Designing an antibody Fv against a Micrococcales plasmid stabilization protein

The starting design is an antibody Fv whose VH and VL loops surround a loop of the target, a plasmid stabilization protein from Micrococcales.

Target: MTARRVVSTRRADEDIVRALEGYLEAEAREAASDLIQALQDARDLLSMHPSLGSARHAAETGILELRSLALRRFPFILFYTDDADAVRIHRVLHSSRDLPAELTGD

Starting design: VH: QVQLVQSGAEVKKPGASVKVSCKASGYTSTRYYMHWVRQAPGQGLEWMGEIRSRHDRRNYNEKFNTRVTMTRDTSTSTVYMELSSLRSEDTAVYYCVLEEIKDPTYAEYYWGQGTTVTVSS VL: DIQLTQSPSFLSASVGDRVTITCSASTSIYNLEWYQQKPGKAPKLLIYTADKLESGVPSRFSGSGSGTEFTLTISSLQPEDFATYYCHQLSINTATFGQGTKLEIK

The two are predicted to dock like this:
Amino acid sequence: MTARRVVSTRRADEDIVRALEGYLEAEAREAASDLIQALQDARDLLSMHPSLGSARHAAETGILELRSLALRRFPFILFYTDDADAVRIHRVLHSSRDLPAELTGD
Amino acid sequence: QVQLVQSGAEVKKPGASVKVSCKASGYTSTRYYMHWVRQAPGQGLEWMGEIRSRHDRRNYNEKFNTRVTMTRDTSTSTVYMELSSLRSEDTAVYYCVLEEIKDPTYAEYYWGQGTTVTVSS
Amino acid sequence: DIQLTQSPSFLSASVGDRVTITCSASTSIYNLEWYQQKPGKAPKLLIYTADKLESGVPSRFSGSGSGTEFTLTISSLQPEDFATYYCHQLSINTATFGQGTKLEIK
């Protein structure tokens, strides 16, 4: 397996900041630290295994190469594509959100 | 290979306490959670709580929060679950369950053999 | 606090039947698991992340769903599939099982 470069969009970085701020506002510092680690581990996983994520959102969004990787213990999903130049994380969304709307409308 | 061996069956009277042990072997010292799950006769699975491999963090199901205590003895690789103020409805098989974290999307689960606790007057 | 409600609680079916079991969550979740439990045995993981088949599980088992509604399907029921089935979700602070669906031979 050849490691792929993994990058995140500005929107994905904003999503991550929002997620972390939610835990910090709730004084859940250990959970915030665990989320940071889970996101770093997920980047490493995608670098080695870019096709691991589910394609189940591709049809309903019309984004053919869209894949999702759900964090096991957190309600957050990484939405990414395996692009020619890099694996690109587009969004990091809470599972309670209207995912089709978030992925196509925003 | 991972093995979880639990302490033997217990018969208790209402109002007493029970402490069930779970000795784990064959797992790595990486990240894991030890869960306790019970099943009353003819009933479903009920999660009681968990203890984390690092930082000794515990999360209890609110239903049991005032009556359950989970502890760990790292020198013997043993986890304990103590349930106090026992009632007849606490009669159940109690399982320890090791959640061994493999990556941020996947974990492997290993179940102990179960410990029958009977609460009767 | 996340609650999982399975439907039906009890199902009678014949070998060869297609069986469908549903799980409804009180809030939107993403990482839904399905377990099979036979009498006197510890539960066995069948499906993780709503739709991914655990290694060694027969392909007649499949999972689907998102948001608050999830489904386990057995495409052609075999004698060894008569068991109780549970849905399960896990978060950083808690875990929840559905109440179970007992599948009996008709």

Every structure and binding effect here is computed, not measured. Numbering runs sequentially along each chain; binder residues are marked VH or VL, and unmarked residues are the target's.

At the centre, Arg72 forms salt bridges with VH Glu99 and VL Glu33, and Arg73 with VH Glu50 and VH Glu99. On one flank, VH arginines pair with Glu30, Asp34 and Asp41; on the other, VL reaches Arg56, His57 and Ser95. Each step mutates the template, the best design so far.

1. Problem: Suppose someone introduces VH p.Thr105Trp. Is that an upgrade for binding? Solution: No, a large predicted downgrade. VH Thr105 rests against Leu69, and with tryptophan the Fv cannot be placed reliably. The bulky indole probably lacks room.

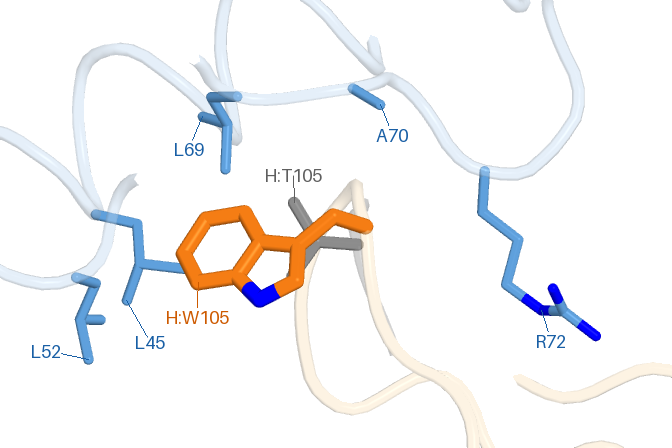
VH p.Thr105Trp near Leu45, Leu69 and Arg72, with the old side chain gray, the new one orange and target residues blue. These views use one predicted model apiece and draw its polar contacts as dashes; the description keeps to bonds found in a majority of the models.

2. Problem: What is the binding outcome of VL p.Ile92Thr? Solution: A predicted improvement, giving a new template. Isoleucine leans on Phe74 and shares a backbone hydrogen bond with Arg73. Threonine keeps that bond and adds one from its hydroxyl to the Arg73 backbone. This plausibly outweighs losing both the Phe74 packing and a backbone bond from VL Ser28 to Ser95.

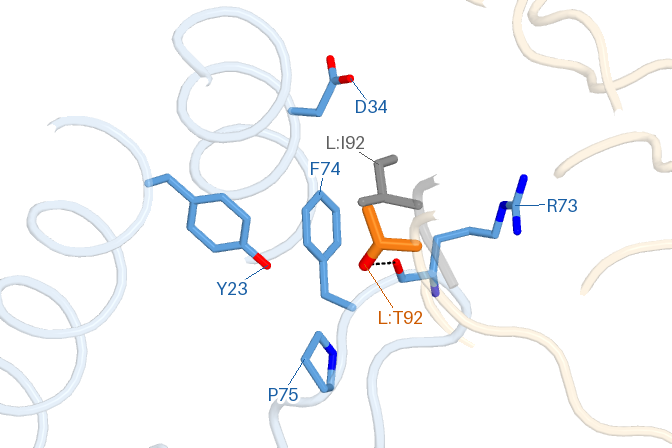
VL p.Ile92Thr beside Arg73, Phe74 and Pro75.

3. Problem: Could you tell me whether VL p.Glu33Ile binds more tightly or more loosely than the template? Solution: Far more loosely, by prediction. The glutamate pairs with Arg72, whereas the variant finds no dependable binding position. Isoleucine cannot offset the arginine's charge, which is the likely cause.

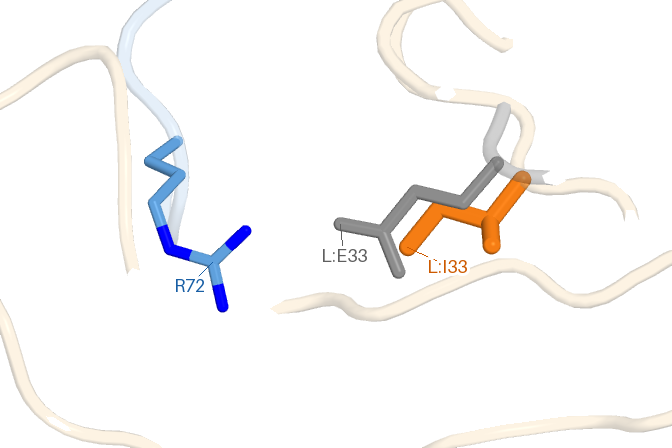
VL p.Glu33Ile beside Arg72.

4. Problem: How would you rate VH p.Tyr33Asn with VL p.Ser91Gly? Solution: Beneficial in the model, and both are carried forward. VH Asn33 only grazes Arg73, where the tyrosine ring packs, while VL Gly91 retains the backbone bond to it. Elsewhere, VH Arg54 gains a hydrogen bond to Ser33 and a salt bridge to Asp34, though VH Arg52 approaches the like-charged Arg73. Smaller side chains may let the loops settle, but neither mutation can be credited alone.

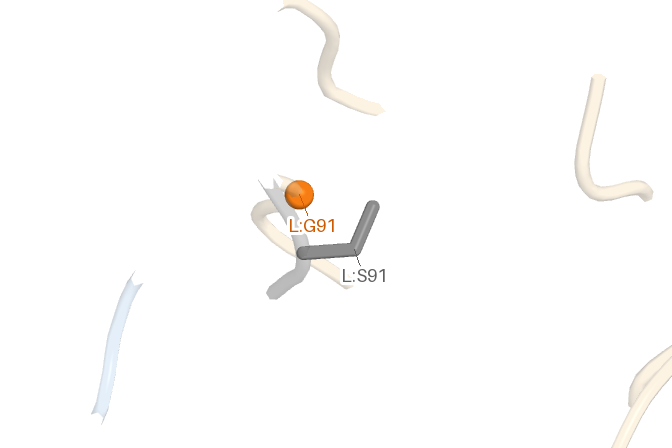
VL p.Ser91Gly, with no target residue near enough to draw.

5. Problem: Does VH p.Arg31His with VH p.Ala107Val improve recognition of the target? Solution: No, predicted recognition worsens greatly. Histidine gives up the salt bridge to Asp41. Valine touches Arg72 as alanine does, but VH Glu99 loses its packing and salt bridge there, perhaps through crowding. Either loss could matter.

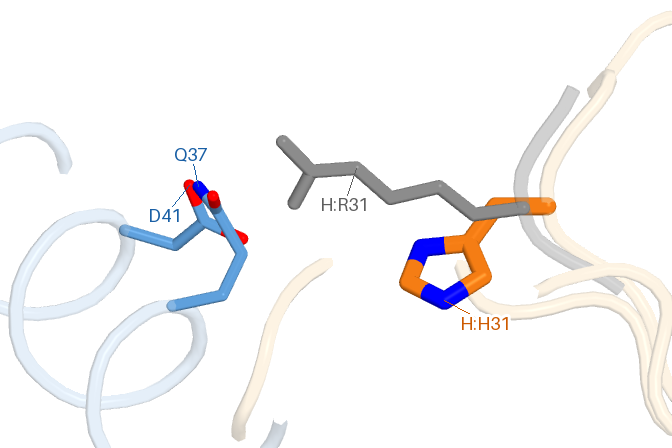
VH p.Arg31His near Gln37 and Asp41.

6. Problem: Suppose VH p.Glu99Leu and VH p.Tyr109His go in together. Is that an upgrade? Solution: No, a steep predicted downgrade. In the template, VH Glu99 bridges Arg72 and Arg73, and VH Tyr109 hydrogen-bonds to Arg72; the variant yields no trustworthy complex. Removing an acid shared by two arginines is the likelier culprit, though it is not tested alone.

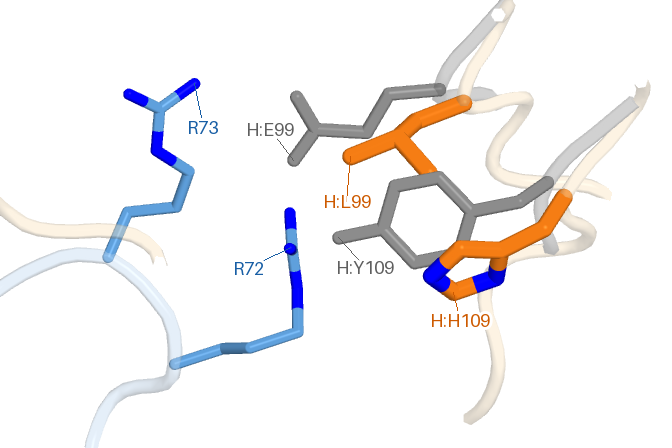
VH p.Glu99Leu and VH p.Tyr109His, overlaid on the template's pose beside Arg72 and Arg73.

7. Problem: What is the outcome of VL p.Gly91Arg with VL p.Asn93Tyr? Solution: A reduction in predicted binding. Arginine keeps the backbone bond to Arg73 and adds packing against Pro75. Tyrosine replaces a glancing contact with Arg73 by touching Ala31 and hydrogen-bonding to its backbone. These added contacts do not explain the decline.

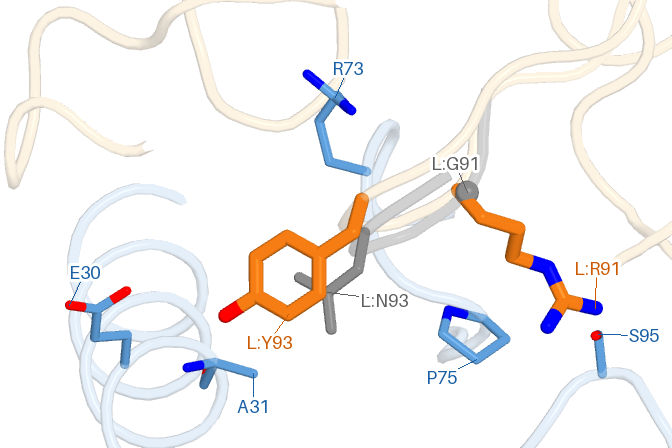
VL p.Gly91Arg and VL p.Asn93Tyr near Ala31, Arg73 and Pro75.

8. Problem: Does combining VH p.Arg54Lys, VH p.Tyr109Leu, VL p.Tyr30Glu and VL p.Ala50Val tighten or loosen binding? Solution: Modelled binding tightens, and all four join the template. VL Glu30 keeps tyrosine's contact with Ile77, drops Ala70, and gains a salt bridge to Arg56 and a hydrogen bond to His57. VL Val50 also reaches Arg56, where alanine makes no stable contact. VH Lys54 keeps the Asp34 bridge without the Ser33 bond, and VH Leu109 gives up the hydrogen bond to Arg72. Better charge pairing and packing around Arg56 may drive the shared gain.

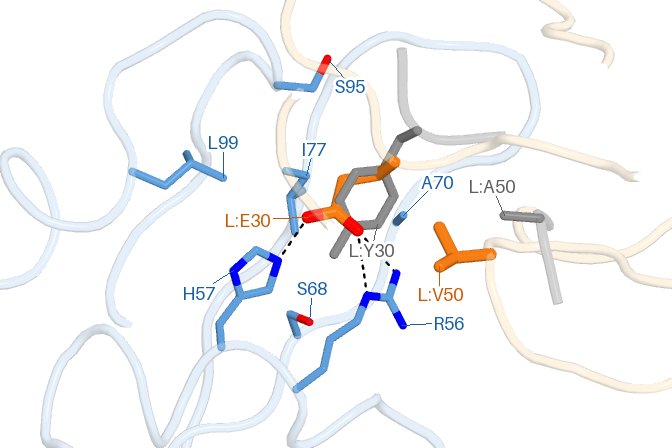
VL p.Tyr30Glu and VL p.Ala50Val near Arg56, His57, Ala70 and Ile77.

9. Problem: How do VH p.Arg52Gly, VH p.Thr105Tyr, VL p.Leu90Pro and VL p.Asn93Lys rate together? Solution: Very harmful, the prediction says. The original residues respectively pair with Asp34, rest on Leu69, pack against Arg73 and brush Arg73. The variant has no convincing placement. A large ring at VH 105 recalls step 1, but the charge changes or proline's constrained backbone could also be responsible.

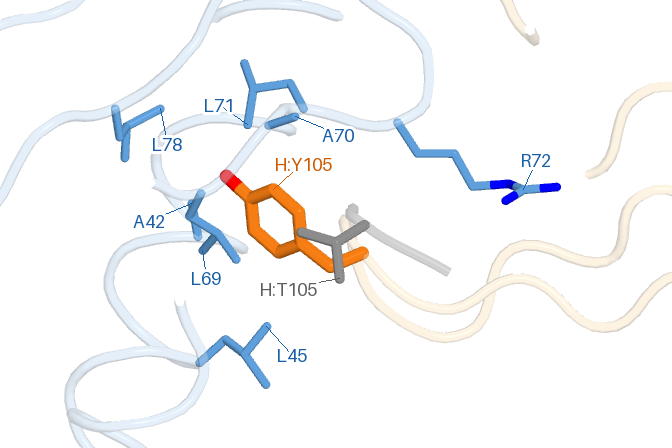
VH p.Thr105Tyr near Leu45, Leu69 and Arg72.

10. Problem: Does VL p.Thr27Tyr with VL p.Thr92Lys confer improved recognition? Solution: No, computed recognition worsens sharply. Tyrosine loses a faint contact with Ser96. Lysine keeps the backbone bond to Arg73 and the Phe74 packing that VL Thr92 now shows, and also reaches Tyr23 and Ala31. However, it replaces the hydroxyl's bond with a positive charge near Arg73, a plausible cost.

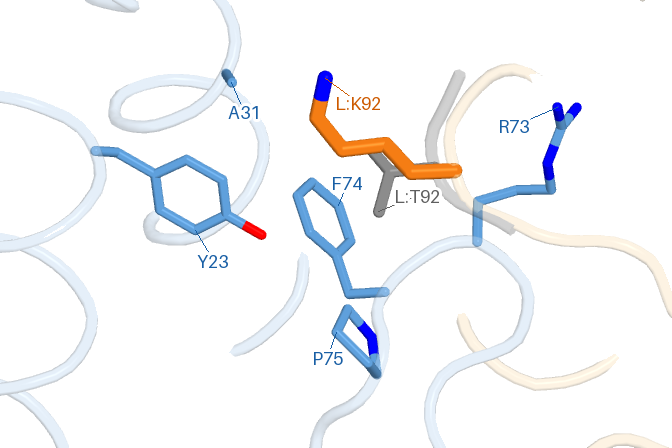
VL p.Thr92Lys among Tyr23, Ala31, Arg73 and Phe74.

11. Problem: Suppose someone swaps in VH p.Asp103Asn. Is that an upgrade? Solution: No, the prediction is more of a wash, so the template stays. Both side chains lie against Leu45, suggesting that the charge matters little. Elsewhere, new VL contacts with Ala70, Leu71 and Arg72 may balance the lost bridge from VH Arg52 to Asp34.

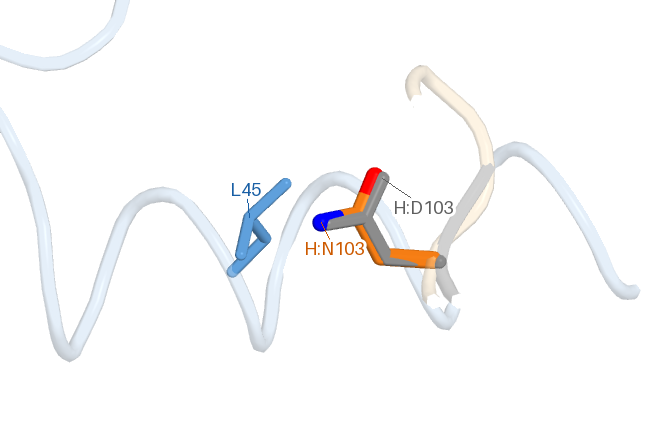
VH p.Asp103Asn beside Leu45.

12. Problem: What does VL p.Leu90Asp do to binding? Solution: It brings a large predicted reduction. Leucine packs against Arg73, and with aspartate no reliable complex emerges. Although an acid near arginine looks attractive, this position probably needs nonpolar bulk, with other acids already meeting the charge.

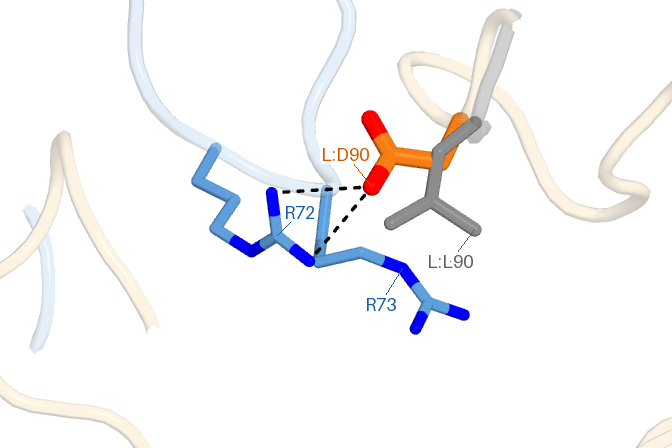
VL p.Leu90Asp beside Arg72 and Arg73.

13. Problem: Would you say VL p.Ser28Gly with VL p.Thr94Ser binds more tightly or more loosely than the template? Solution: More tightly, as modelled, and both are kept. Glycine retains a backbone bond to Ser95 but loses serine's side-chain bond and Ser96 packing. Neither residue at VL 94 steadily touches the target. Meanwhile, VL Glu30 meets Ala70, VL Asn31 engages Arg72 and the Leu71 backbone, and VH Arg52 loses Asp34. Glycine's flexibility may help its loop settle, though its effect is not isolated.

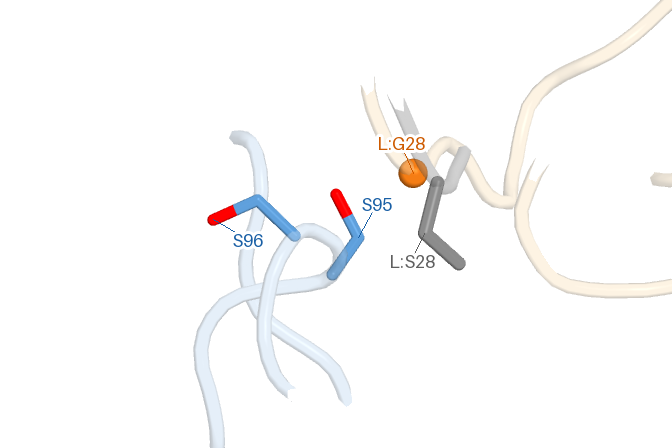
VL p.Ser28Gly beside Ser95 and Ser96.

14. Problem: How would you rate VH p.Glu50Asp with VL p.Lys52Val? Solution: Strongly harmful to predicted binding. The shorter acid still pairs with Arg73, but valine loses lysine's hydrogen bond to the Leu52 backbone, and VL Asn31 loses its Leu71 bond and Arg72 packing. A strained salt bridge, a loosened VL flank or both may be at fault.

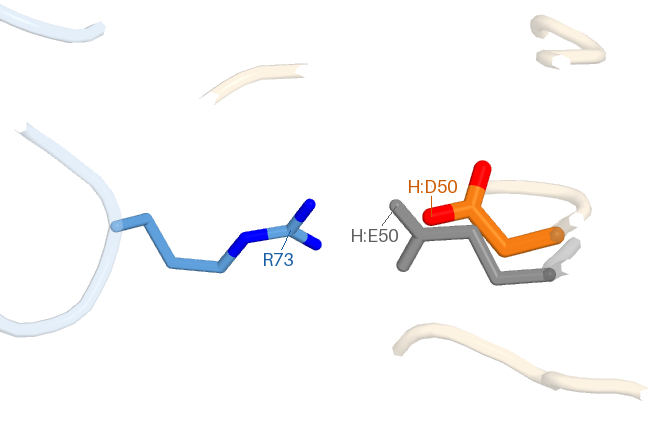
VH p.Glu50Asp beside Arg73.

15. Problem: Do VH p.Lys54Asn, VH p.His55Tyr, VH p.Arg57Leu and VL p.Leu90Lys together improve recognition? Solution: No, predicted recognition is far worse. In the template, VH Lys54 pairs with Asp34, VH His55 and VH Arg57 engage the target's Glu30, and VL Leu90 lies against Arg72 and Arg73. The variant cannot be positioned with confidence. Lost salt bridges and a lysine beside two arginines could each contribute.

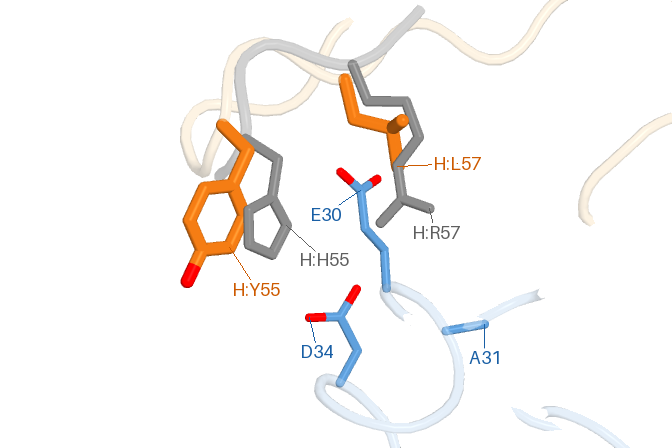
VH p.His55Tyr and VH p.Arg57Leu, overlaid on the template's pose near Glu30, Ala31 and Asp34.

The best design is the template from step 13, which carries the mutations of steps 2, 4, 8 and 13. Its interface is confidently modelled, and it is predicted to bind far better than the start.

Final design: VH: QVQLVQSGAEVKKPGASVKVSCKASGYTSTRYNMHWVRQAPGQGLEWMGEIRSKHDRRNYNEKFNTRVTMTRDTSTSTVYMELSSLRSEDTAVYYCVLEEIKDPTYAELYWGQGTTVTVSS VL: DIQLTQSPSFLSASVGDRVTITCSASTGIENLEWYQQKPGKAPKLLIYTVDKLESGVPSRFSGSGSGTEFTLTISSLQPEDFATYYCHQLGTNSATFGQGTKLEIK

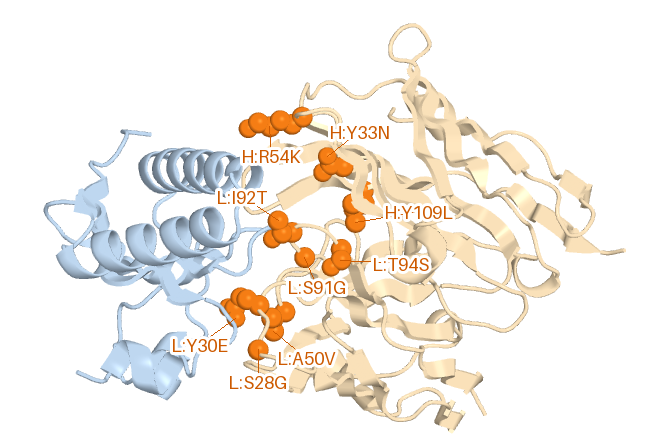
The final complex, with the target pale blue, the binder pale orange and side chains that differ from the start as orange spheres.

Above all, the predictions favor surrounding Arg72 and Arg73 with glutamates at VH 50, VH 99 and VL 33, supported by leucine at VL 90 and a threonine hydroxyl at VL 92. On the flanks, they favor basic residues at VH 54 and VH 57 facing Asp34 and Glu30, and acids at VL 30 and VL 51 with valine at VL 50 around Arg56. Small residues appear to suit VH 105, VH 107, VL 28 and VL 91, although much of this evidence comes from combined mutations. The changes to avoid are removing or shortening the central acids, placing a large ring at VH 105, adding charge at VL 90, and putting basic side chains at VL 91 to 93 near Arg73.